Editing a nanobody against a Eubacteriales nucleotidyltransferase

The target is a predicted nucleotidyltransferase from Eubacteriales, possibly just one domain of it.

Target sequence: MVQTNAVKENINKLINDLQKKNIRVSYIVLYGSHAKGRAGKDSDIDIAVISPDFGQNPLNDSKVVYKSIFNLDIEPNFDVKTFSLEEFEKNNHYFVKEIKRTGKKIYPSV

Starting nanobody, numbered sequentially along the chain: QVQLVESGGGLVQAGGSLRLSCAASGSISPSASVGWYRQAPGKQRELVAAIFGIDGTLYADSVKGRFTLSRDNAKNTVYLQMNSLKPEDTAVYYCNVRQGGNYWGQGTQVTVSS

In silico complex, binder last:
Amino acid sequence: MVQTNAVKENINKLINDLQKKNIRVSYIVLYGSHAKGRAGKDSDIDIAVISPDFGQNPLNDSKVVYKSIFNLDIEPNFDVKTFSLEEFEKNNHYFVKEIKRTGKKIYPSV
Amino acid sequence: QVQLVESGGGLVQAGGSLRLSCAASGSISPSASVGWYRQAPGKQRELVAAIFGIDGTLYADSVKGRFTLSRDNAKNTVYLQMNSLKPEDTAVYYCNVRQGGNYWGQGTQVTVSS
């Protein structure tokens, strides 16, 4: 199983915390070794967080998400990339193309 | 598995300095998130400082400009330099490493007298 109940619970905690900070979450995509079922025990879970409120200051966008992760005591730890909704929908970023090709959209839930 | 041991705590007068060290057993990835939390009696544990991603840093507003977090990968050690200490900084300080799992030290007491 690529996702566990703990990962789903932690994703929901993260989304709720970001929403309290007035950050809308459009998508969360699991990618990398955890999406492929090849993760080691001490591997972080690679996630992309996509928001219409991101894009103006990518370092600050990442800082906001990591601050939520650290305050929520999330385990396994997330390794986070942040993208604006525009970047994600337009497919004009190399890393977005790879994430869409290899990843699983885990939010919104299907 | 990673075990973390903090040291460098103690009693210090306001305005003084301490340097906390956190020695890890086992490998810490260069990409691991590392940091320090603190907990005063009767209060919730709070983030003090963290390194995330490759070079991102976070500091609590109450410690910005006074505390400096650093990592020495060759020594497998994380440091917190605490300057201009205030009585409000009195707490147990915990080292934290996030590397898949979430690893904590046992804590080191810092007491700042007025």

All structures here are computed, and the binding outcomes are judged from them rather than measured.

The first variant pairs S33G in CDR1 with Y103H in CDR3. The binder's S33 rests against target F70, and its Y103 hydrogen-bonds to target D42. Compared with the starting design, our initial template, it shows a large loss of predicted affinity. No reliable pose emerges. Glycine removes a contact and histidine shortens the reach toward D42, so either could be responsible.

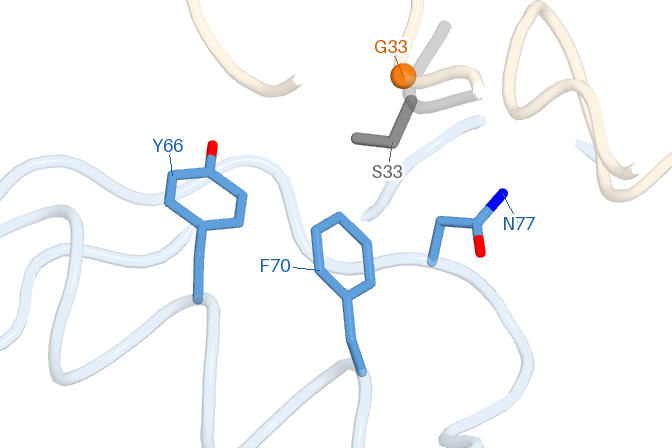
S33G near target Y66, F70 and N77, with the old side chain gray, the new one orange and target residues blue. Here and below, any dashes link polar atoms that lie close in one sampled model; the text counts only contacts that most of the models share.

Next, S33G comes with G100H in CDR3, where the glycine backbone hydrogen-bonds to target D44 and to the backbone of target N77. With these edits, the binder likely ranks below the template. Its placement is again uncertain. A histidine ring may crowd this close backbone approach, though the shared S33G could also explain the drop.

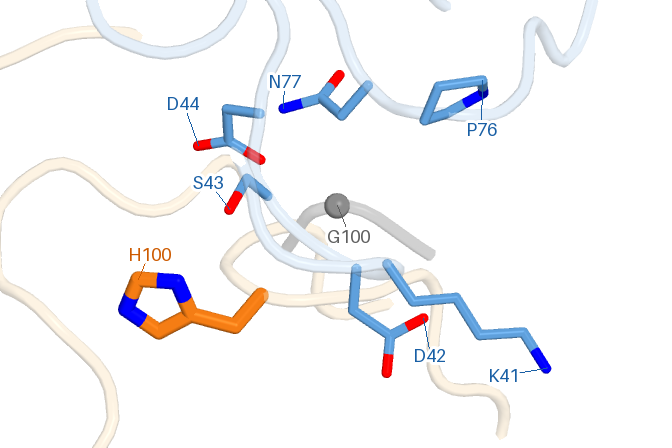
G100H beside target K41 to D44, P76 and N77.

Now take L58I in CDR2 with G100P. The leucine lies against target K63, K67 and F70, while G100 makes its two backbone bonds. The predicted effect on affinity is neutral, so the template stays. I58 touches target Y66, K67 and F70, but proline, which has no backbone NH, loses both bonds and only grazes target D42 and D44. New contacts may compensate: binder Y37 packs against F70, T57 bonds to target K63, and R98 bonds to target N77.

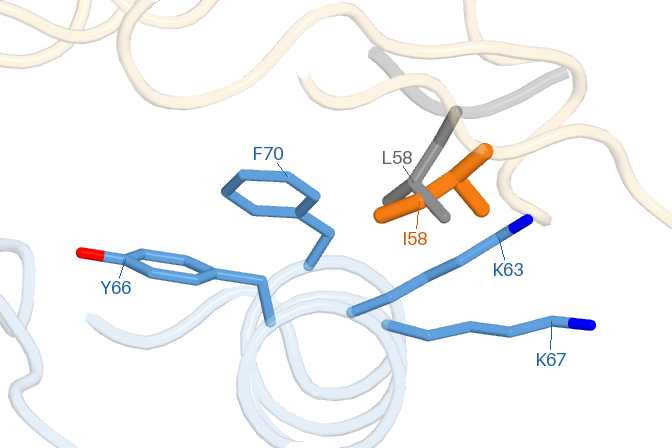
L58I among target K63, Y66, K67 and F70.

F52H and R98S change two well-connected binder residues. F52 in CDR2 contacts target S62, K63, Y66 and F70. R98 in CDR3 bonds to the backbone of target F70 and I74, lies against F70 and N77, and forms a salt bridge with D73. The binder is now predicted to bind far less readily, and it has no dependable pose. A more polar ring and a much shorter, uncharged side chain could each undermine the grip around F70.

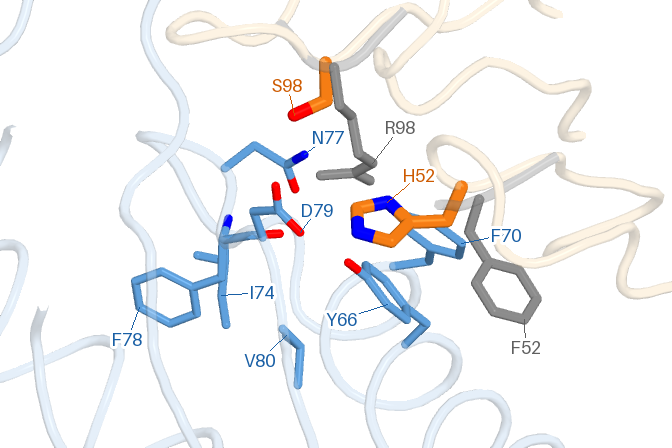
F52H and R98S laid onto the earlier pose, near target Y66, F70, I74 and N77 to V80.

R98Q tests that arginine alone, with its backbone partners and its salt bridge to target D73. The modelled hold on the target is much looser. No convincing complex forms. Glutamine can still donate hydrogen bonds, so the missing ingredient is probably length, positive charge or both.

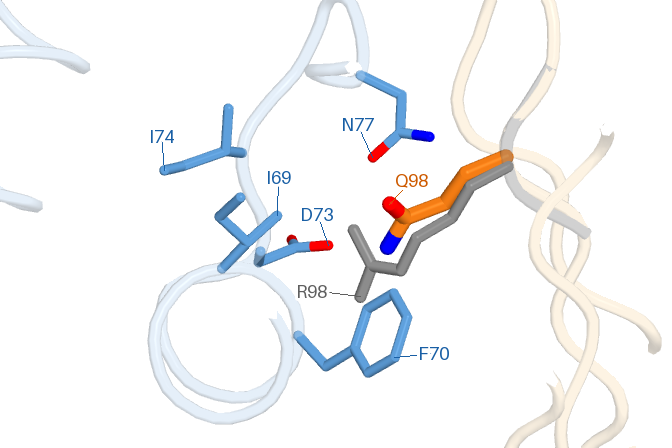
R98Q laid onto the earlier pose, with target I69, F70, D73, I74 and N77.

Q99I changes the neighboring CDR3 residue, which only brushes target D42 and D44. Against the template, this variant shows essentially no change in predicted affinity and is not kept. Isoleucine is just as peripheral, which probably explains the tolerance, and binder N102 stops packing against target E75 at no evident cost.

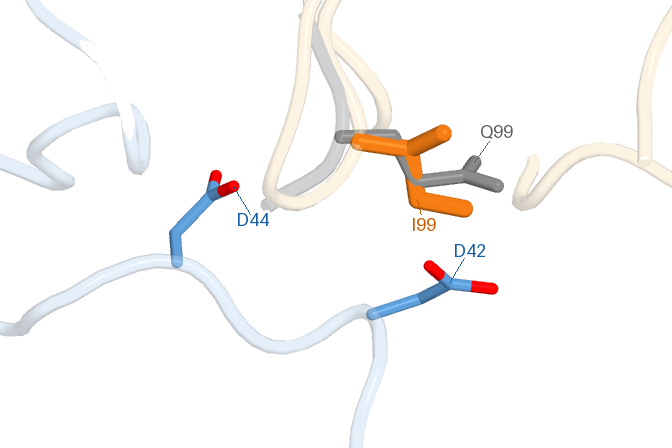
Q99I near target D42 and D44.

R98H puts a ring in place of the arginine that reaches target F70, D73, I74 and N77. With it, the binder likely ranks far below the template. The model cannot place it with confidence. Histidine is short and mostly uncharged at neutral pH, which again suggests that this site needs a long, positive side chain.

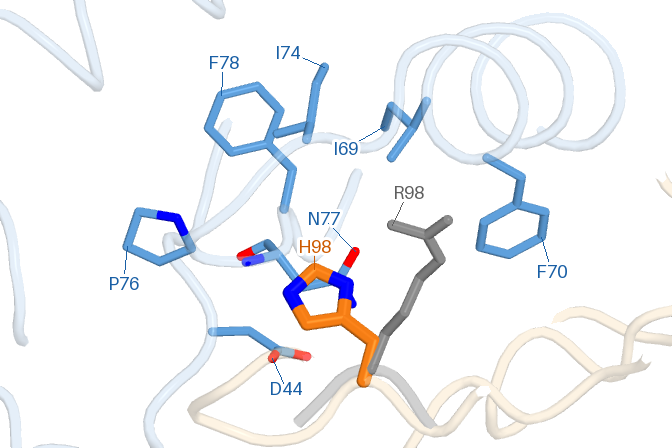
R98H laid onto the earlier pose, with target D44, I69, F70, I74 and P76 to F78.

G53N and G56N add side chains to CDR2. G53 hardly meets target Y66, and G56 has no stable partner. The pair is predicted to enhance affinity, and this variant becomes the template. N53 packs against Y66 and hydrogen-bonds to it, while N56 reaches target L59. Binder T57 also gains a backbone bond to target K63, and binder D61 a salt bridge with target K67. Broader coverage of the helical surface plausibly helps, though neither asparagine is tested alone.

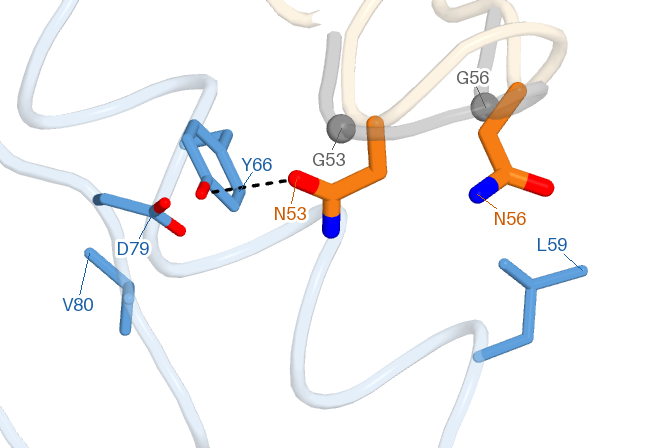
G53N and G56N with target L59, Y66, D79 and V80.

The next variant combines S33E, at the serine touching target F70, with Y59F in CDR2, where the binder's tyrosine bonds to target K67 through its backbone. The binder is expected to bind much less readily. There is no trustworthy pose to inspect. Phenylalanine keeps the same backbone, so I suspect the glutamate, whose charge would be awkward against the F70 ring.

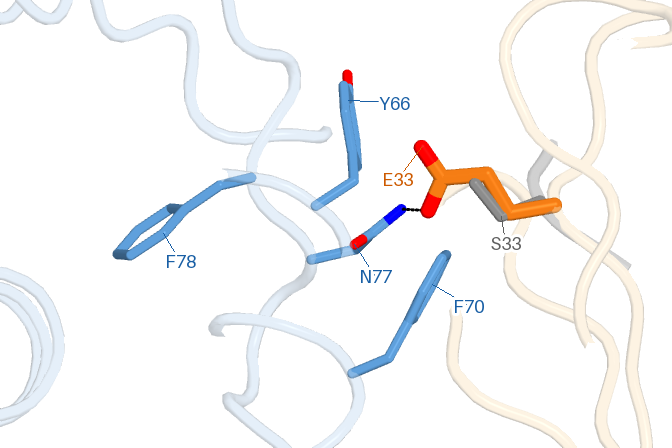
S33E near target Y66, F70, N77 and F78.

G101K and N102K bring positive charge to CDR3. G101 skims target E75, while N102 hydrogen-bonds to target D73 and, through its backbone, to E75. The computed hold is neither tighter nor looser, and the template stands. K101 lies against E75, and K102 contacts both acids, making a salt bridge and a hydrogen bond with D73. The backbone bond to E75 is gone, however, and exposed salt bridges often yield little because they compete with water.

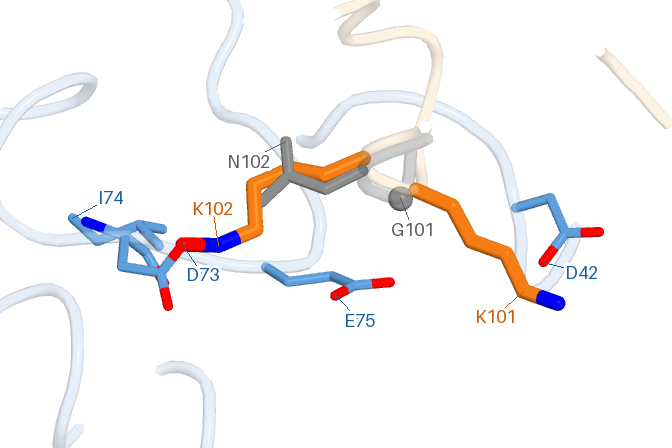
G101K and N102K beside target D42, D73, I74 and E75.

S33W is then tried with Y103R. Binder S33 sits against target F70, and in this template Y103 only grazes target D42. Relative to the template, the variant shows a large loss of predicted affinity. It finds no reliable pose. Tryptophan may be too bulky for the space beside F70, but the arginine cannot be ruled out.

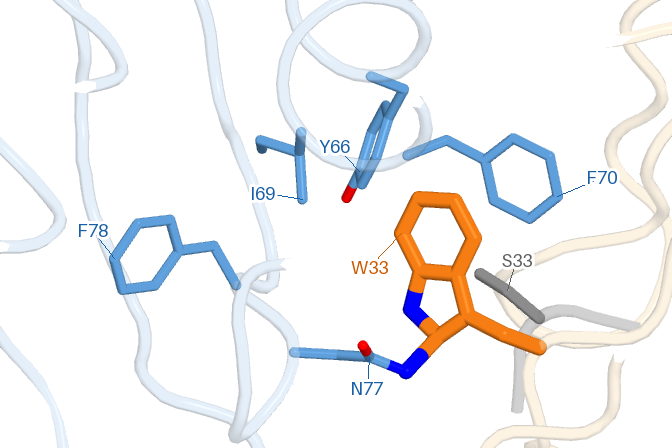
S33W with target Y66, I69, F70, N77 and F78.

L58D and R98K come next. The binder's leucine covers target Y66, K67 and F70, and its arginine still engages target F70, D73, I74 and N77. With both edits, the binder likely ranks far below the template, with no settled pose. Aspartate puts a charge where a hydrophobic side chain meets two aromatic rings, which is probably costly. Lysine preserves the charge at 98, but its share is unresolved here.

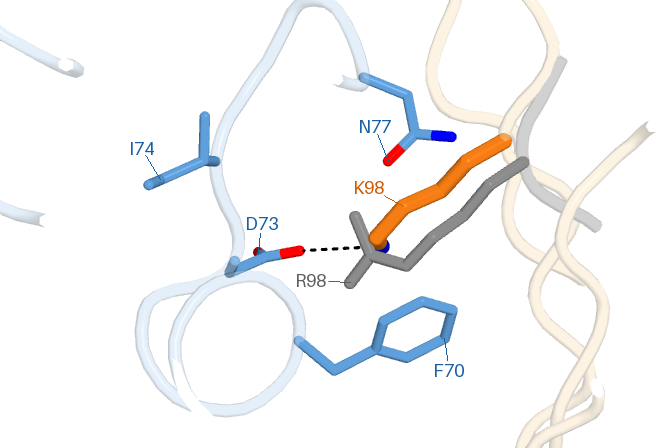
R98K with target F70, D73, I74 and N77.

Y59F returns with G100D. Both original residues work through their backbones, binder Y59 with target K67 and binder G100 with target D44 and N77. The prediction is reduced affinity. F59 keeps its bond, but D100 has no lasting contact, perhaps because target D42 and D44 repel it. Binder F52 also loses target S62 and N56 loses target L59, while binder L47 gains a backbone bond to target N71.

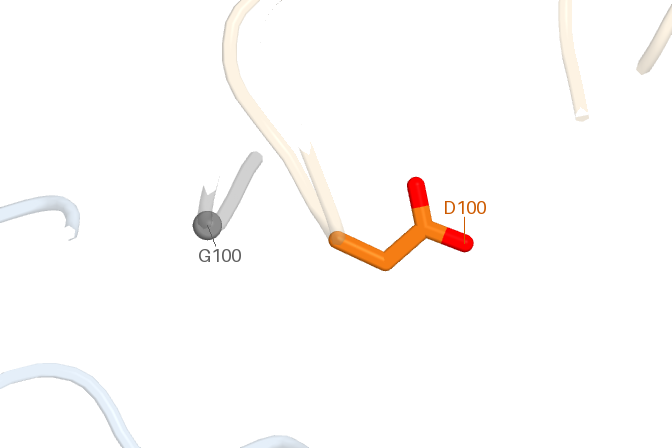
G100D, with the old binder laid onto the new pose and no target residue close enough to draw.

Y59F on its own removes just the hydroxyl from the residue whose backbone holds target K67. The binder is predicted to bind about as before, so the edit is left out. The backbone bond survives, and the hydroxyl appears dispensable. That points to S33E and G100D as the likely causes of the earlier losses involving Y59F.

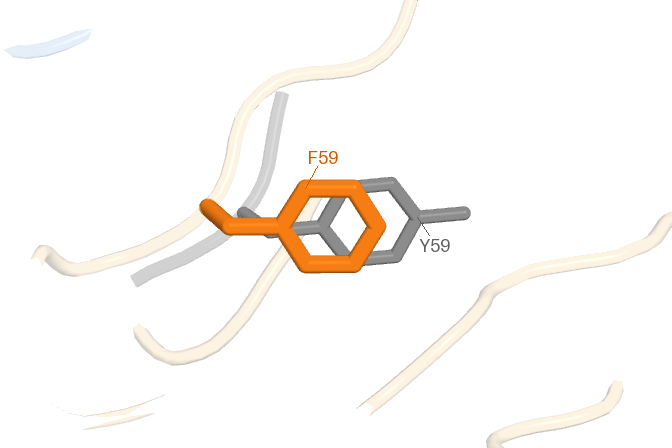
Y59F, with no target residue close enough to draw.

G101R and N102Q revisit the glycine that skims target E75 and the asparagine bonded to target D73 and E75. The modelled hold is tighter, making this the new template. R101 packs against E75, and Q102 keeps both hydrogen bonds, although binder R98 loses its salt bridge with D73. Adding contact while preserving the backbone bond may be what separates this pair from the two lysines, but the contacts explain the gain only partly.

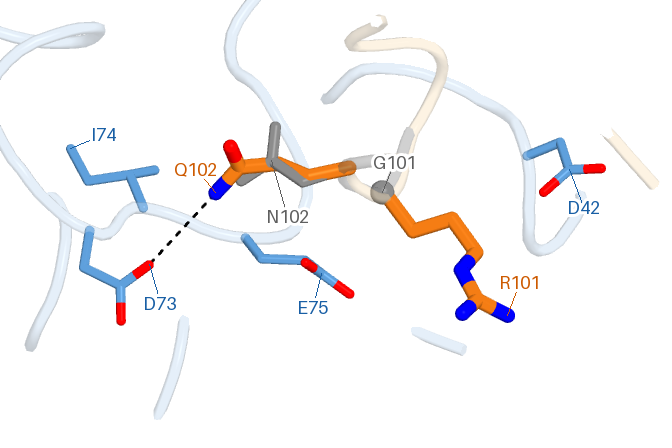
G101R and N102Q beside target D42, D73, I74 and E75.

S33N replaces the serine against target F70 with a slightly larger neutral residue. Compared with the template, the binder shows a gain in predicted affinity, and the edit is carried forward. N33 keeps the F70 contact and adds a hydrogen bond to target N77, apparently gaining reach without charge or much bulk. CDR2 adjusts too: F52 picks up target L59 and L58 picks up target K63, while N53 stops packing on target Y66 and T57 loses its bond to K63.

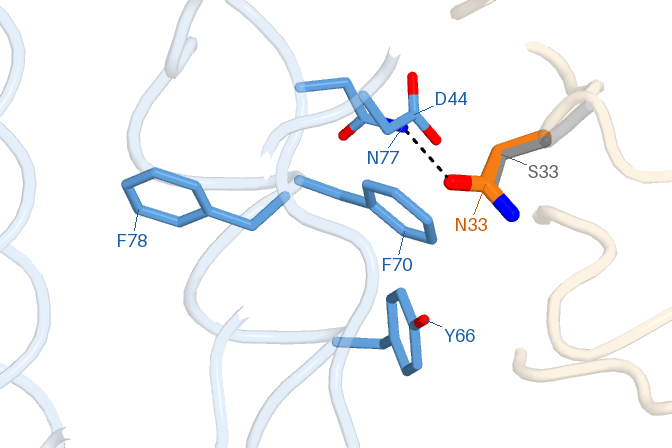
S33N with target D44, Y66, F70, N77 and F78.

G100A and Y103V alter the CDR3 glycine bonded to target D44 and N77 and the tyrosine that, in this template, bonds to target D42. With them, the binder likely ranks far below the template. A100 retains both backbone bonds and adds contact with target D42 and S43, whereas V103 falls out of touch. Binder N33 loses its N77 bond, L47 loses target N71 and F52 loses target L59, though N53 packs on target Y66 again. Losing the tyrosine is a plausible cause, but the methyl group could also be shifting the pose.

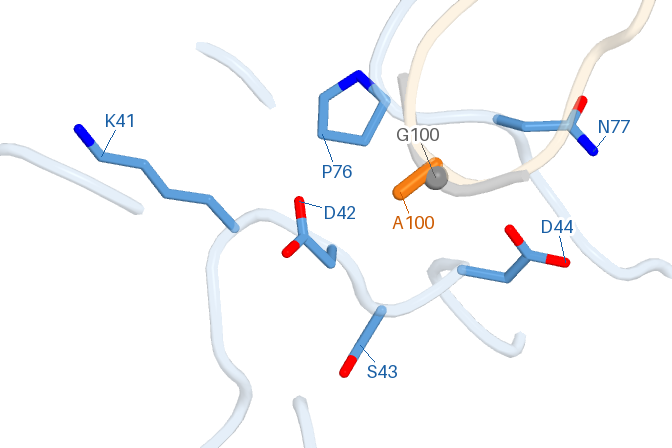
G100A beside target K41 to D44, P76 and N77.

Y59H is paired with R98K. Binder Y59 bonds to target K67 through its backbone, and R98 bonds to the backbone of target F70 and I74 while packing on F70 and N77. The predicted effect is neutral, so the template is retained. H59 keeps its bond, and K98 keeps the packing but not the hydrogen bonds. Binder Q102 trades its backbone bond to target E75 for a bond to the I74 backbone. Lysine seems long and positive enough here, which casts suspicion on L58D in the earlier pairing, although the templates differ.

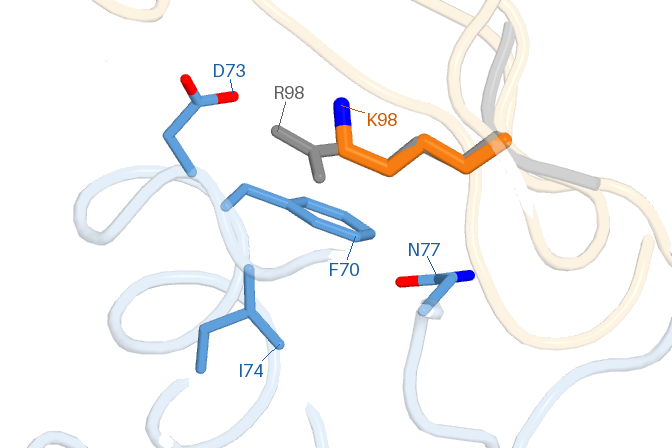
R98K alongside target F70, D73, I74 and N77.

The best design overall carries S33N, G53N, G56N, G101R and N102Q. It is predicted to bind far better than the start, with a confidently modelled interface.

Final sequence: QVQLVESGGGLVQAGGSLRLSCAASGSISPSANVGWYRQAPGKQRELVAAIFNIDNTLYADSVKGRFTLSRDNAKNTVYLQMNSLKPEDTAVYYCNVRQGRQYWGQGTQVTVSS

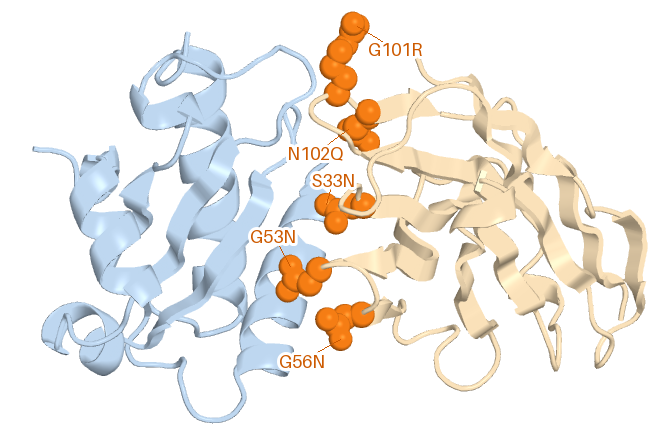
The final complex, with the target pale blue, the binder pale orange and the changed side chains as orange spheres.

The predictions favor a binder that surrounds target F70, here using N33, Y37, L47, A50, F52, L58 and R98. They support a long, positive side chain at binder position 98, a hydrophobic leucine or isoleucine at 58, and asparagine at 33 to reach target N77. Phenylalanine at 52 spans the helical surface, and asparagines at 53 and 56 together extend that coverage. Along the acidic target loops, the favored arrangement is G100 for backbone bonds, R101 with Q102 against D73 and E75, and Y103 toward D42. Positions 59 and 99 tolerate the substitutions tried.

The predictions argue against glutamine or histidine at 98 and against acids at 33 or 100. Glycine or tryptophan at 33, aspartate at 58, histidine at 52 or 100, serine at 98 and replacements for Y103 also look risky, though those warnings rest on paired edits.